How can a small protein grip a surface where greasy side chains lie among lysines and an arginine? It has to cover nonpolar groups while leaving the charges access to water or polar partners. That is the problem posed by this site on D,D-heptose 1,7-bisphosphate phosphatase from Bacteroidota, approached here with a 68-residue helical minibinder.

Target: MNLKSLNISPNWTLFLDRDGVINHRLTGDYVKSWDELRFLDGVLDAIRVFSETFGNIVIVTNQQGIGKGLMAEETLLEIHRKMVKEISEAGGRIDKVYFCPDLKSAGSFYRKPQVGMGIQAKKDYPNIKFKNSIMAGDTESDMKFGKRLKMKTVLINDDFAVARANPALVDFRFNSLIDFANSL

Starting binder: ESKEVKEFKELIKLTYETLKEGNKDDPKELKKLLKETKKQLLILVKNHDFKYEKDRKEVLKFIKEIFN

Modelled complex:
């Protein structure tokens, strides 16, 4: 099956991870200021394309740097405000950014692969149908998050280890978000 | 009931209904997922800063009723 056979339309929702999908990961670290956030190549163009295709576009991101005390929540909100502003100036749209500040060990309902951020998005946007939704991410927890809600899953990663280890978790895979956007 | 209790009940009910509908064709996996999700919701409610302890108790009771 390819993506075109899904007949994606404005009744579809796109769920995006942030780190490793929208911006470069910092190895062994967290993005803790706006200056540290670097968009991956083609991401602004990709989100513009997605904005012409999907009815809702939201970001769901685990941000345990807050729970570790490495940044204030207010700092993360400012990073996200500037990120969304740059996306908007490039012609794209992000409807809302959801984040989980808790440590992995906290067992948070909101930390992916737990479904809490998805459920909150559906509360905020009642038209969301998870069966007409895509979760695009670069980790196993992103793929599990999508599958627990019965979304289609897109792996953004040039290392296909997640797809090899558990192929049932991954419906489609691309090297980059712009490659995913170009396949629509 | 308080706005806070109402919001938690809506979250809990929507979570349950979403998972049940999405996984009804695999009852064994659904049971496992609901058990795990119940635990996470109990943690969420136990850790929330309620103004009144009776509100926490009411929401905890609601989780047990819905997920039972």
């Amino acid at each position: 099956m390819n993506l075109k056979s899904l007949n994606i339309s404005p009744n579809w929702t796109l769920f995006l991870d942030r780190d490793g999908v929208i911006n470069h990961r910092l190895t062994g670290d967290y993005v803790k200021s706006w200056d540290e956030l670097r968009f991956l190549d083609g991401v602004l163009d990709a989100i513009r394309v997605f904005s012409e295709t999907f009815g809702n576009i939201v970001i769901v991101t685990n941000q345990q740097g807050i729970g570790k005390g490495l940044m204030a929540e207010e700092t993360l909100l400012e990073i996200h405000r500037k990120m969304v502003k740059e996306i908007s100036e490039a012609g794209g749209r992000i409807d809302k950014v959801y984040f989980c500040p808790d440590l992995k060990s906290a067992g948070s309902f909101y930390r992916k692969p737990q479904v809490g951020m998805g459920i909150q998005a559906k509360k905020d946007y009642p038209n969301i149908k998870f069966k007409n939704s895509i979760m695009a991410g670069d980790t196993e927890s992103d793929m599990k998050f999508g599958k627990r809600l019965k979304m289609k899953t897109v792996l953004i990663n040039d290392d296909f280890a997640v797809a090899r280890a558990n192929p049932a978790l991954v419906d489609f895979r691309f090297n980059s978000l712009i490659d995913f956007a170009n396949s629509l | 009931e308080s706005k806070e209790v109402k919001e938690f009940k809506e979250l809990i009910k929507l979570t349950y209904e979403t998972l049940k509908e999405g996984n009804k064709d695999d009852p064994k996996e659904l049971k496992k997922l609901l058990k795990e999700t119940k635990k996470q919701l109990l943690i969420l409610v136990k850790n929330h800063d309620f103004k009144y302890e009776k509100d926490r108790k009411e929401v905890l009771k609601f989780i047990k009723e819905i997920f039972n």

All structures and binding outcomes here are computed, not measured. Swaps are in the binder, and each mutant is compared with the current lead, initially the starting design.

## Mutant 1

Does L19K/L33K help, hurt or make no difference? It is predicted to hurt badly. On helix 1, K19 gains a hydrogen bond to the backbone of target R148. On helix 2, position 33 stops resting against R148, and binder E36 loses its salt bridge there. Added positive charge probably suits this basic patch poorly.

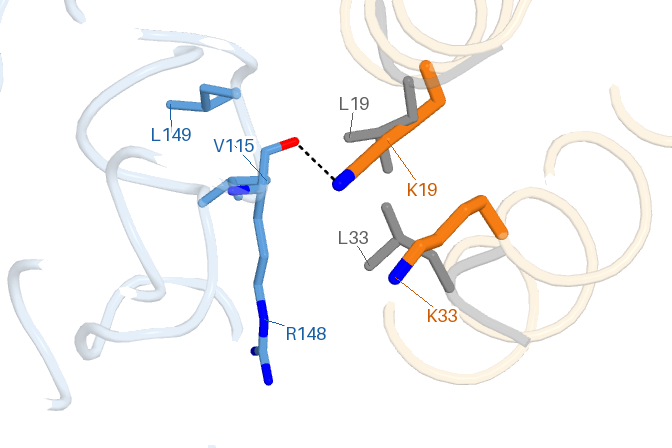
L19K/L33K near target V115, R148 and L149, with old side chains gray, new ones orange and target residues blue. Dashes in these pictures mark polar contacts in a single prediction; the description keeps to bonds found in a majority of the models.

## Mutant 2

Would L11G/L19M bind better or worse than the current lead? Far worse, by prediction. M19 reaches target V115, but G11 gives up leucine's contact with target F109 and only grazes I119. Glycine may both leave a hollow and loosen helix 1.

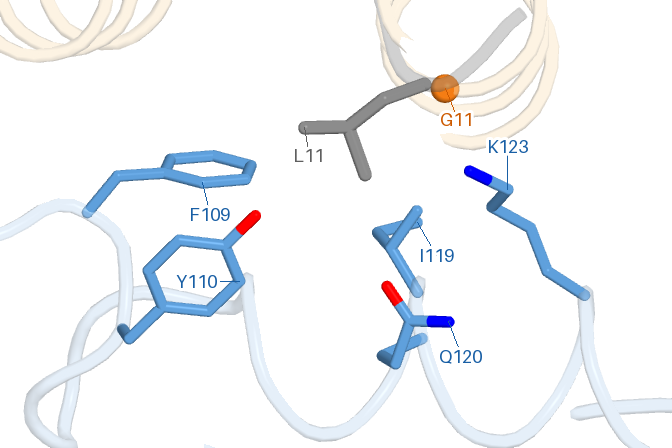
L11G beside target F109, I119 and K123.

## Mutant 3

Does E7D/L14A improve affinity? No, predicted affinity holds steady. The shorter helix 1 side chains lose a salt bridge to target K123 and most packing against I119, K122 and K123. Those contacts may be dispensable, or offset by a new hydrogen bond from binder T37 to target Q114.

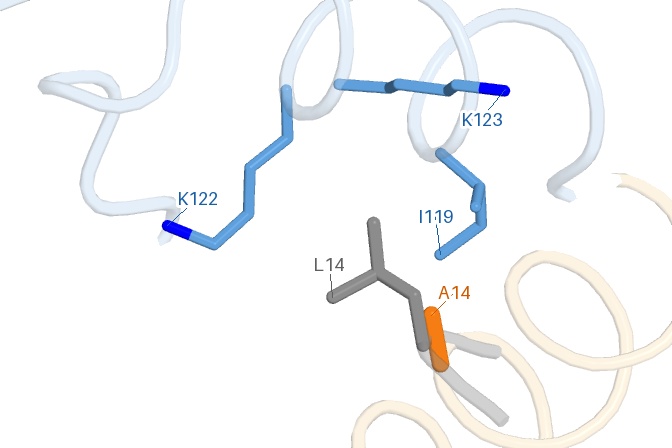
L14A beside target I119, K122 and K123.

## Mutant 4

Would L11W/L44E hold the target more firmly? No, much less firmly in the model. W11 keeps leucine's partners, reaches target Y110 and hydrogen-bonds to the G116 backbone. On helix 2, E44 trades packing against target F109 and Y110 for hydrogen bonds to S108 and the F109 backbone. Crowding, or a charge beside aromatic rings, could outweigh these gains.

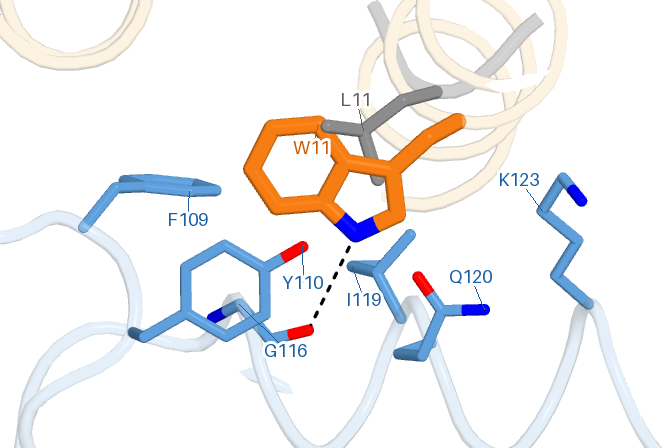
L11W among target F109, Y110, G116 and I119.

## Mutant 5

Does F8A/N23E favor binding or disfavor it? Neither, the prediction suggests. Position 8 has no lasting target contact before or after. At the end of helix 1, E23 replaces a hydrogen bond to target K150 with a salt bridge, which may gain little if exposed to water.

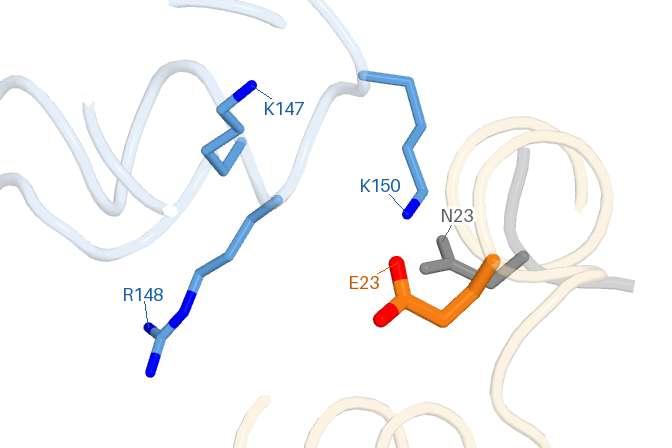
N23E near target K147, R148 and K150.

## Mutant 6

Is T15F/I43F helpful, harmful or neutral? Very harmful, as computed. T15 fits against target F109 and I119, while I43 just brushes A106 and G107. The mutant has no reliable modelled arrangement, so overcrowding at position 15 is only a guess.

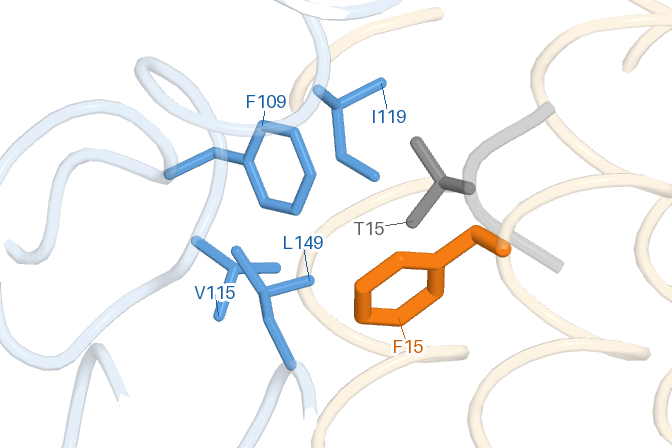
T15F near target F109, V115 and I119.

## Mutant 7

Would G22Q/I43E bind better or worse? Worse, according to the model. Q22 adds packing against target L149 and K150 where glycine hardly reached, and E43 loses isoleucine's faint contact. These contacts do not readily explain the drop.

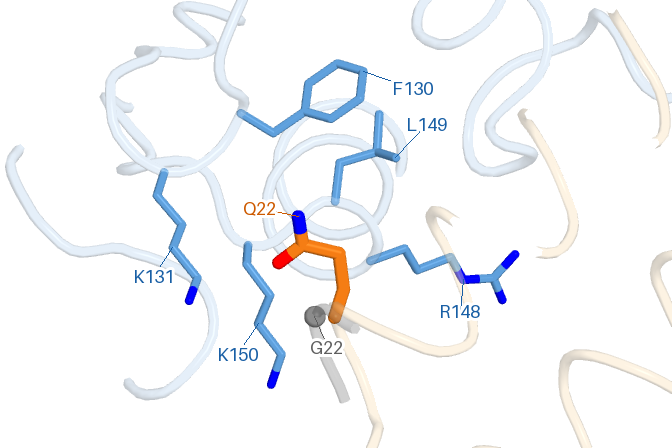
G22Q beside target L149 and K150.

## Mutant 8

Can you tell whether L11A/T18R improves affinity? Predicted affinity falls steeply. In the current lead, L11 covers target F109 and I119, and T18 meets I119 and F130. No trustworthy structure emerges for the mutant, though shrinking one side chain and putting a long cation in place of the other plausibly spoils this nonpolar fit.

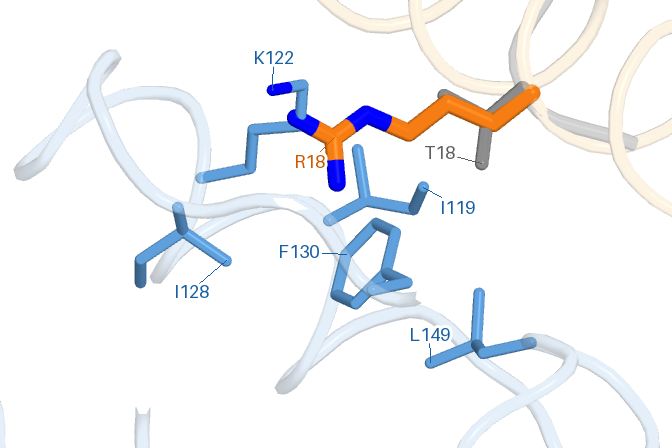
T18R, laid onto the earlier design's pose, near target I119, K122 and F130.

## Mutant 9

Would L14Q/L41V give a firmer hold? No, the modelled hold weakens. Q14 retains target I119 but loses K122 and K123, while V41 on helix 2 still touches F109. Since alanine at 14 was tolerated, lost contacts alone seem insufficient; glutamine's polarity or valine's poorer helix formation may matter.

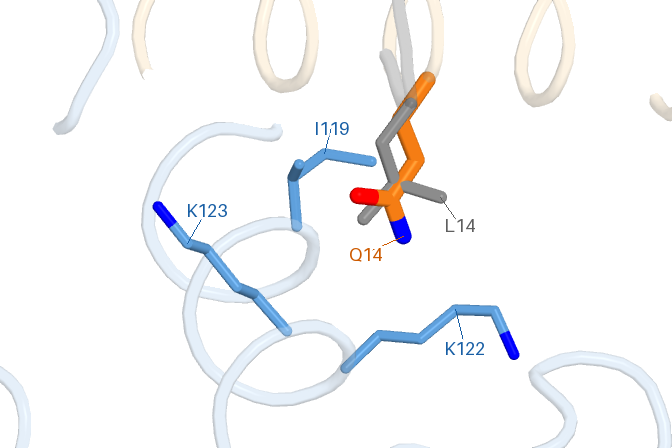
L14Q beside target I119, K122 and K123.

## Mutant 10

Is binding favored or disfavored by I43N/L44G? Neither, by computation. Both positions let go of the target, including L44's contact with F109 and Y110. This end of helix 2 seems to contribute little, which casts suspicion on tryptophan or the added charge in mutant 4.

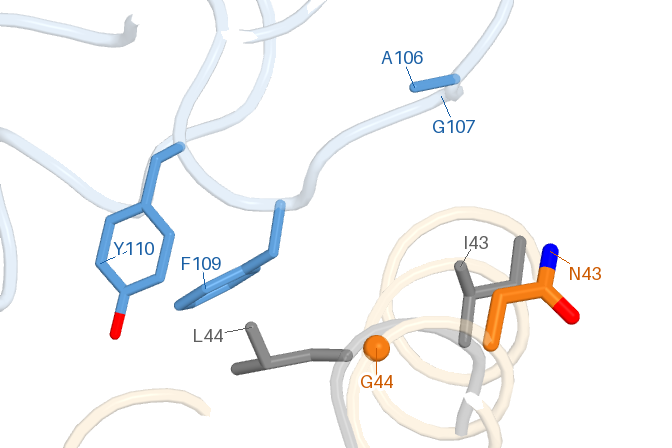
I43N/L44G near target A106, G107, F109 and Y110.

## Mutant 11

Does L11W/T15I help, hurt or do neither? It hurts greatly in the prediction. Both larger side chains still meet target F109 and I119. Binder Q40 gains a hydrogen bond to the target G107 backbone, but E36 loses its R148 salt bridge. Extra bulk may shift how the binder sits.

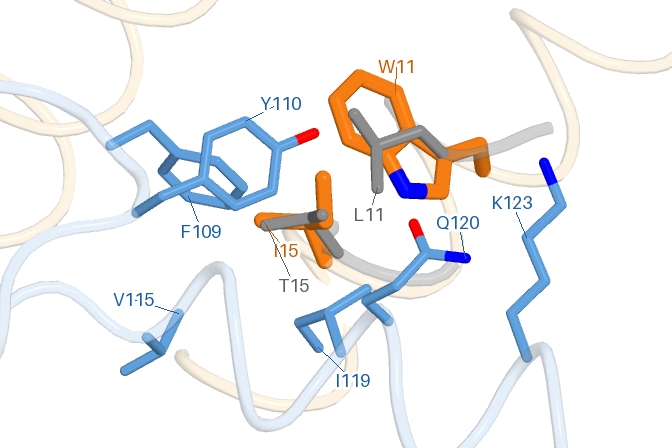
L11W/T15I against target F109, V115 and I119.

## Mutant 12

Would L11N/E36A be a better or worse binder? It is expected to be far worse. N11 abandons target F109 and I119 for a hydrogen bond to K123, and A36 cannot pair with R148. Either the nonpolar or the ionic loss could be responsible.

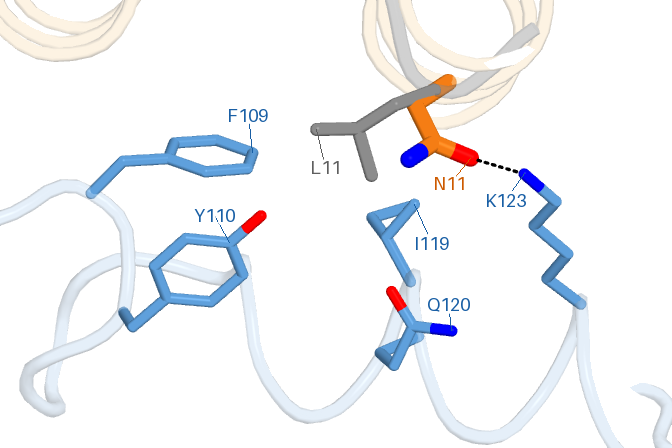
L11N near target F109, I119 and K123.

## Mutant 13

Is affinity improved by E10G/L41Y? No, computed affinity drops. G10 loses a marginal contact with target K123. Y41 touches F109 as leucine did, but binder L11 no longer does. The larger ring may disturb their shared packing, or glycine may weaken helix 1.

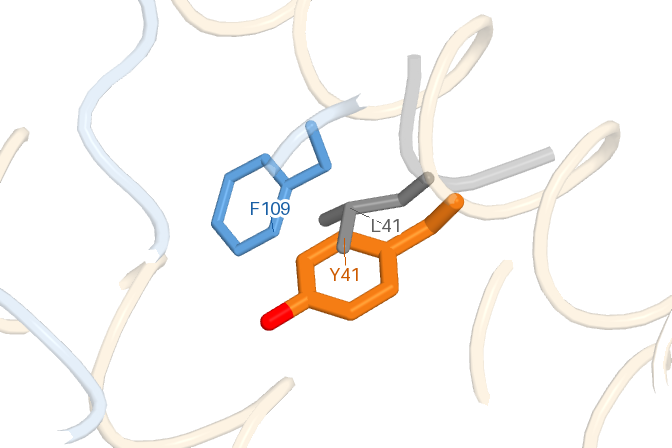
L41Y against target F109.

## Mutant 14

Would N23Q/T37V grip more firmly? Yes, the predicted grip is firmer. Q23 exchanges asparagine's hydrogen bond to target K150 for one to the R148 backbone, and lies against K150. V37, like threonine, only skims F109. Glutamine's reach is a plausible cause, though valine's greasier surface may contribute. This mutant becomes the current lead.

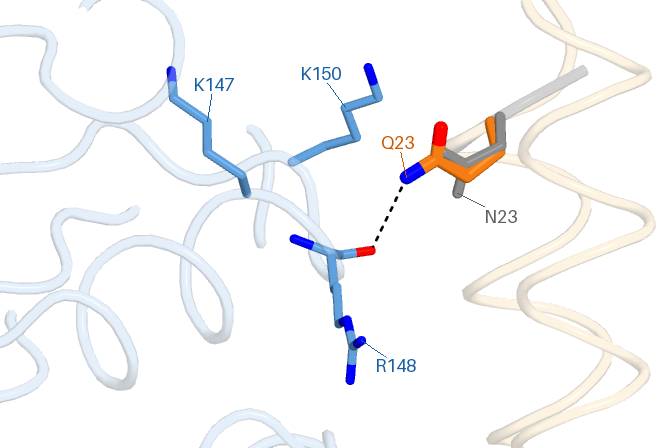
N23Q beside target K147, R148 and K150.

## Mutant 15

Does E10Q/L19H favor binding or disfavor it? The model strongly disfavors it. E10, which in the current lead forms a salt bridge with target K123, becomes a neutral contact. H19 presses on target V115, and binder V37 gains contact with F109, but T15 loses I119 and L44 loses F109. The ring may nudge the binder out of place.

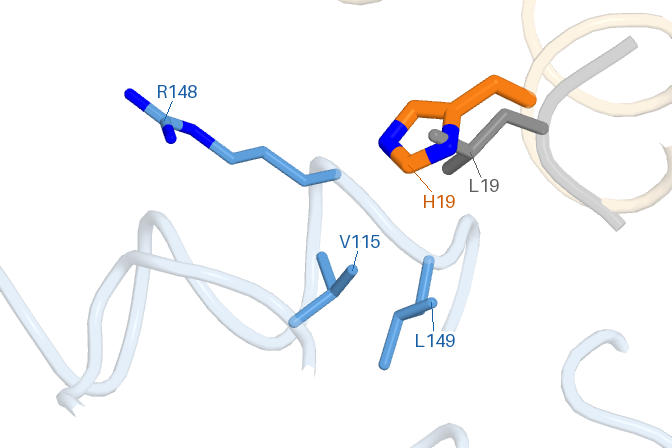
L19H near target V115, R148 and L149.

## Mutant 16

Does E10S/Q40A help, hurt or change nothing? It is predicted to help. S10 keeps a hydrogen bond to target K123 in place of the salt bridge. A40 loses glutamine's hydrogen bond to target Q114 but still sits against F109 and Q114, and binder Q23 gains a bond to the K147 backbone. Small, helix-friendly alanine may allow closer seating, though neither swap is tested alone. Both join the current lead.

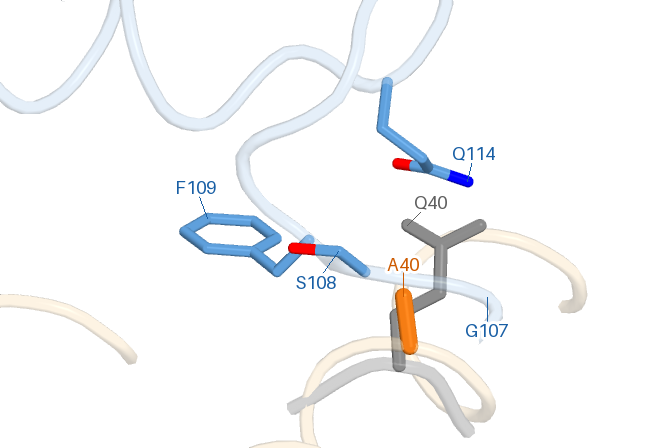
Q40A beside target F109 and Q114.

## Mutant 17

Would L33V/V37P bind better or worse than the current lead? Worse, by prediction. V33 falls short of target R148, and P37 remains a marginal contact. Binder E36 gains a hydrogen bond to target Q114, but Q23 loses its hold on K147, R148 and K150. Proline may distort helix 2.

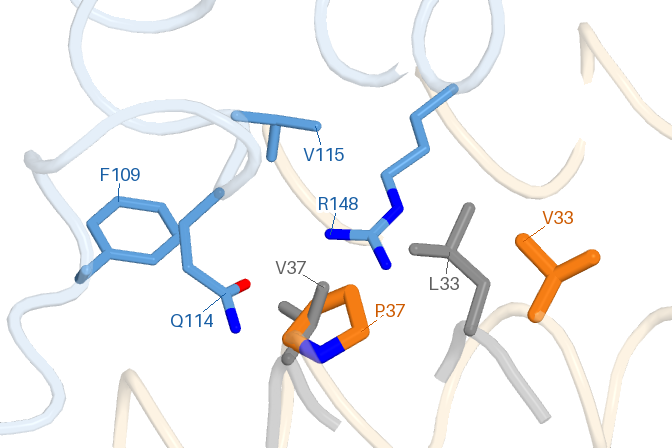
L33V/V37P near target F109, Q114 and R148.

## What the target wants

The best design is mutant 16, carrying E10S/N23Q/T37V/Q40A. Its interface is modelled with confidence, and it is predicted to bind far better than the starting design.

Final binder: ESKEVKEFKSLIKLTYETLKEGQKDDPKELKKLLKEVKKALLILVKNHDFKYEKDRKEVLKFIKEIFN

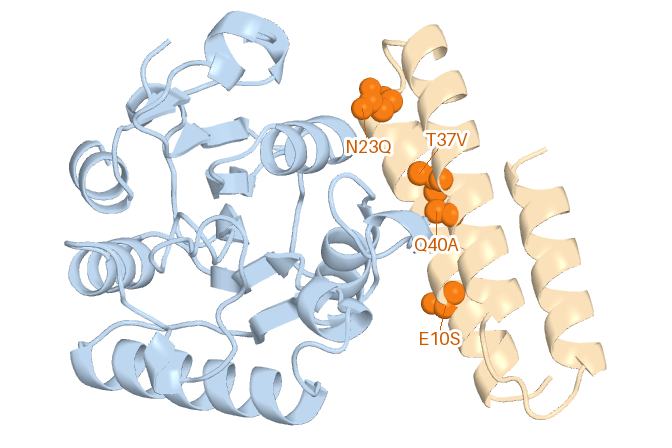
The final complex, with the target pale blue, the binder pale orange and side chains changed from the start as orange spheres.

Because the swaps come in pairs, lessons about single positions are inferences. The predictions favor a closely fitted, uncharged center over target F109, V115, I119 and F130, with leucines at binder positions 11, 19 and 41 and compact threonines at 15 and 18. Every mutant that alters 11, 15, 18 or 19 fares far worse. On helix 2, valine at 37 and alanine at 40 suit the surface around target F109 and Q114.

At the basic rim, the predictions favor Q23 reaching the target backbone at K147 and R148, L33 and E36 flanking R148, and a polar partner such as S10 for K123. Binder positions 7, 8, 14, 43 and 44 tolerate some smaller side chains. They argue against bulkier, much smaller or charged side chains in the center, lysines near R148, and proline within helix 2. An extra hydrogen bond or salt bridge does not by itself bring better predicted binding.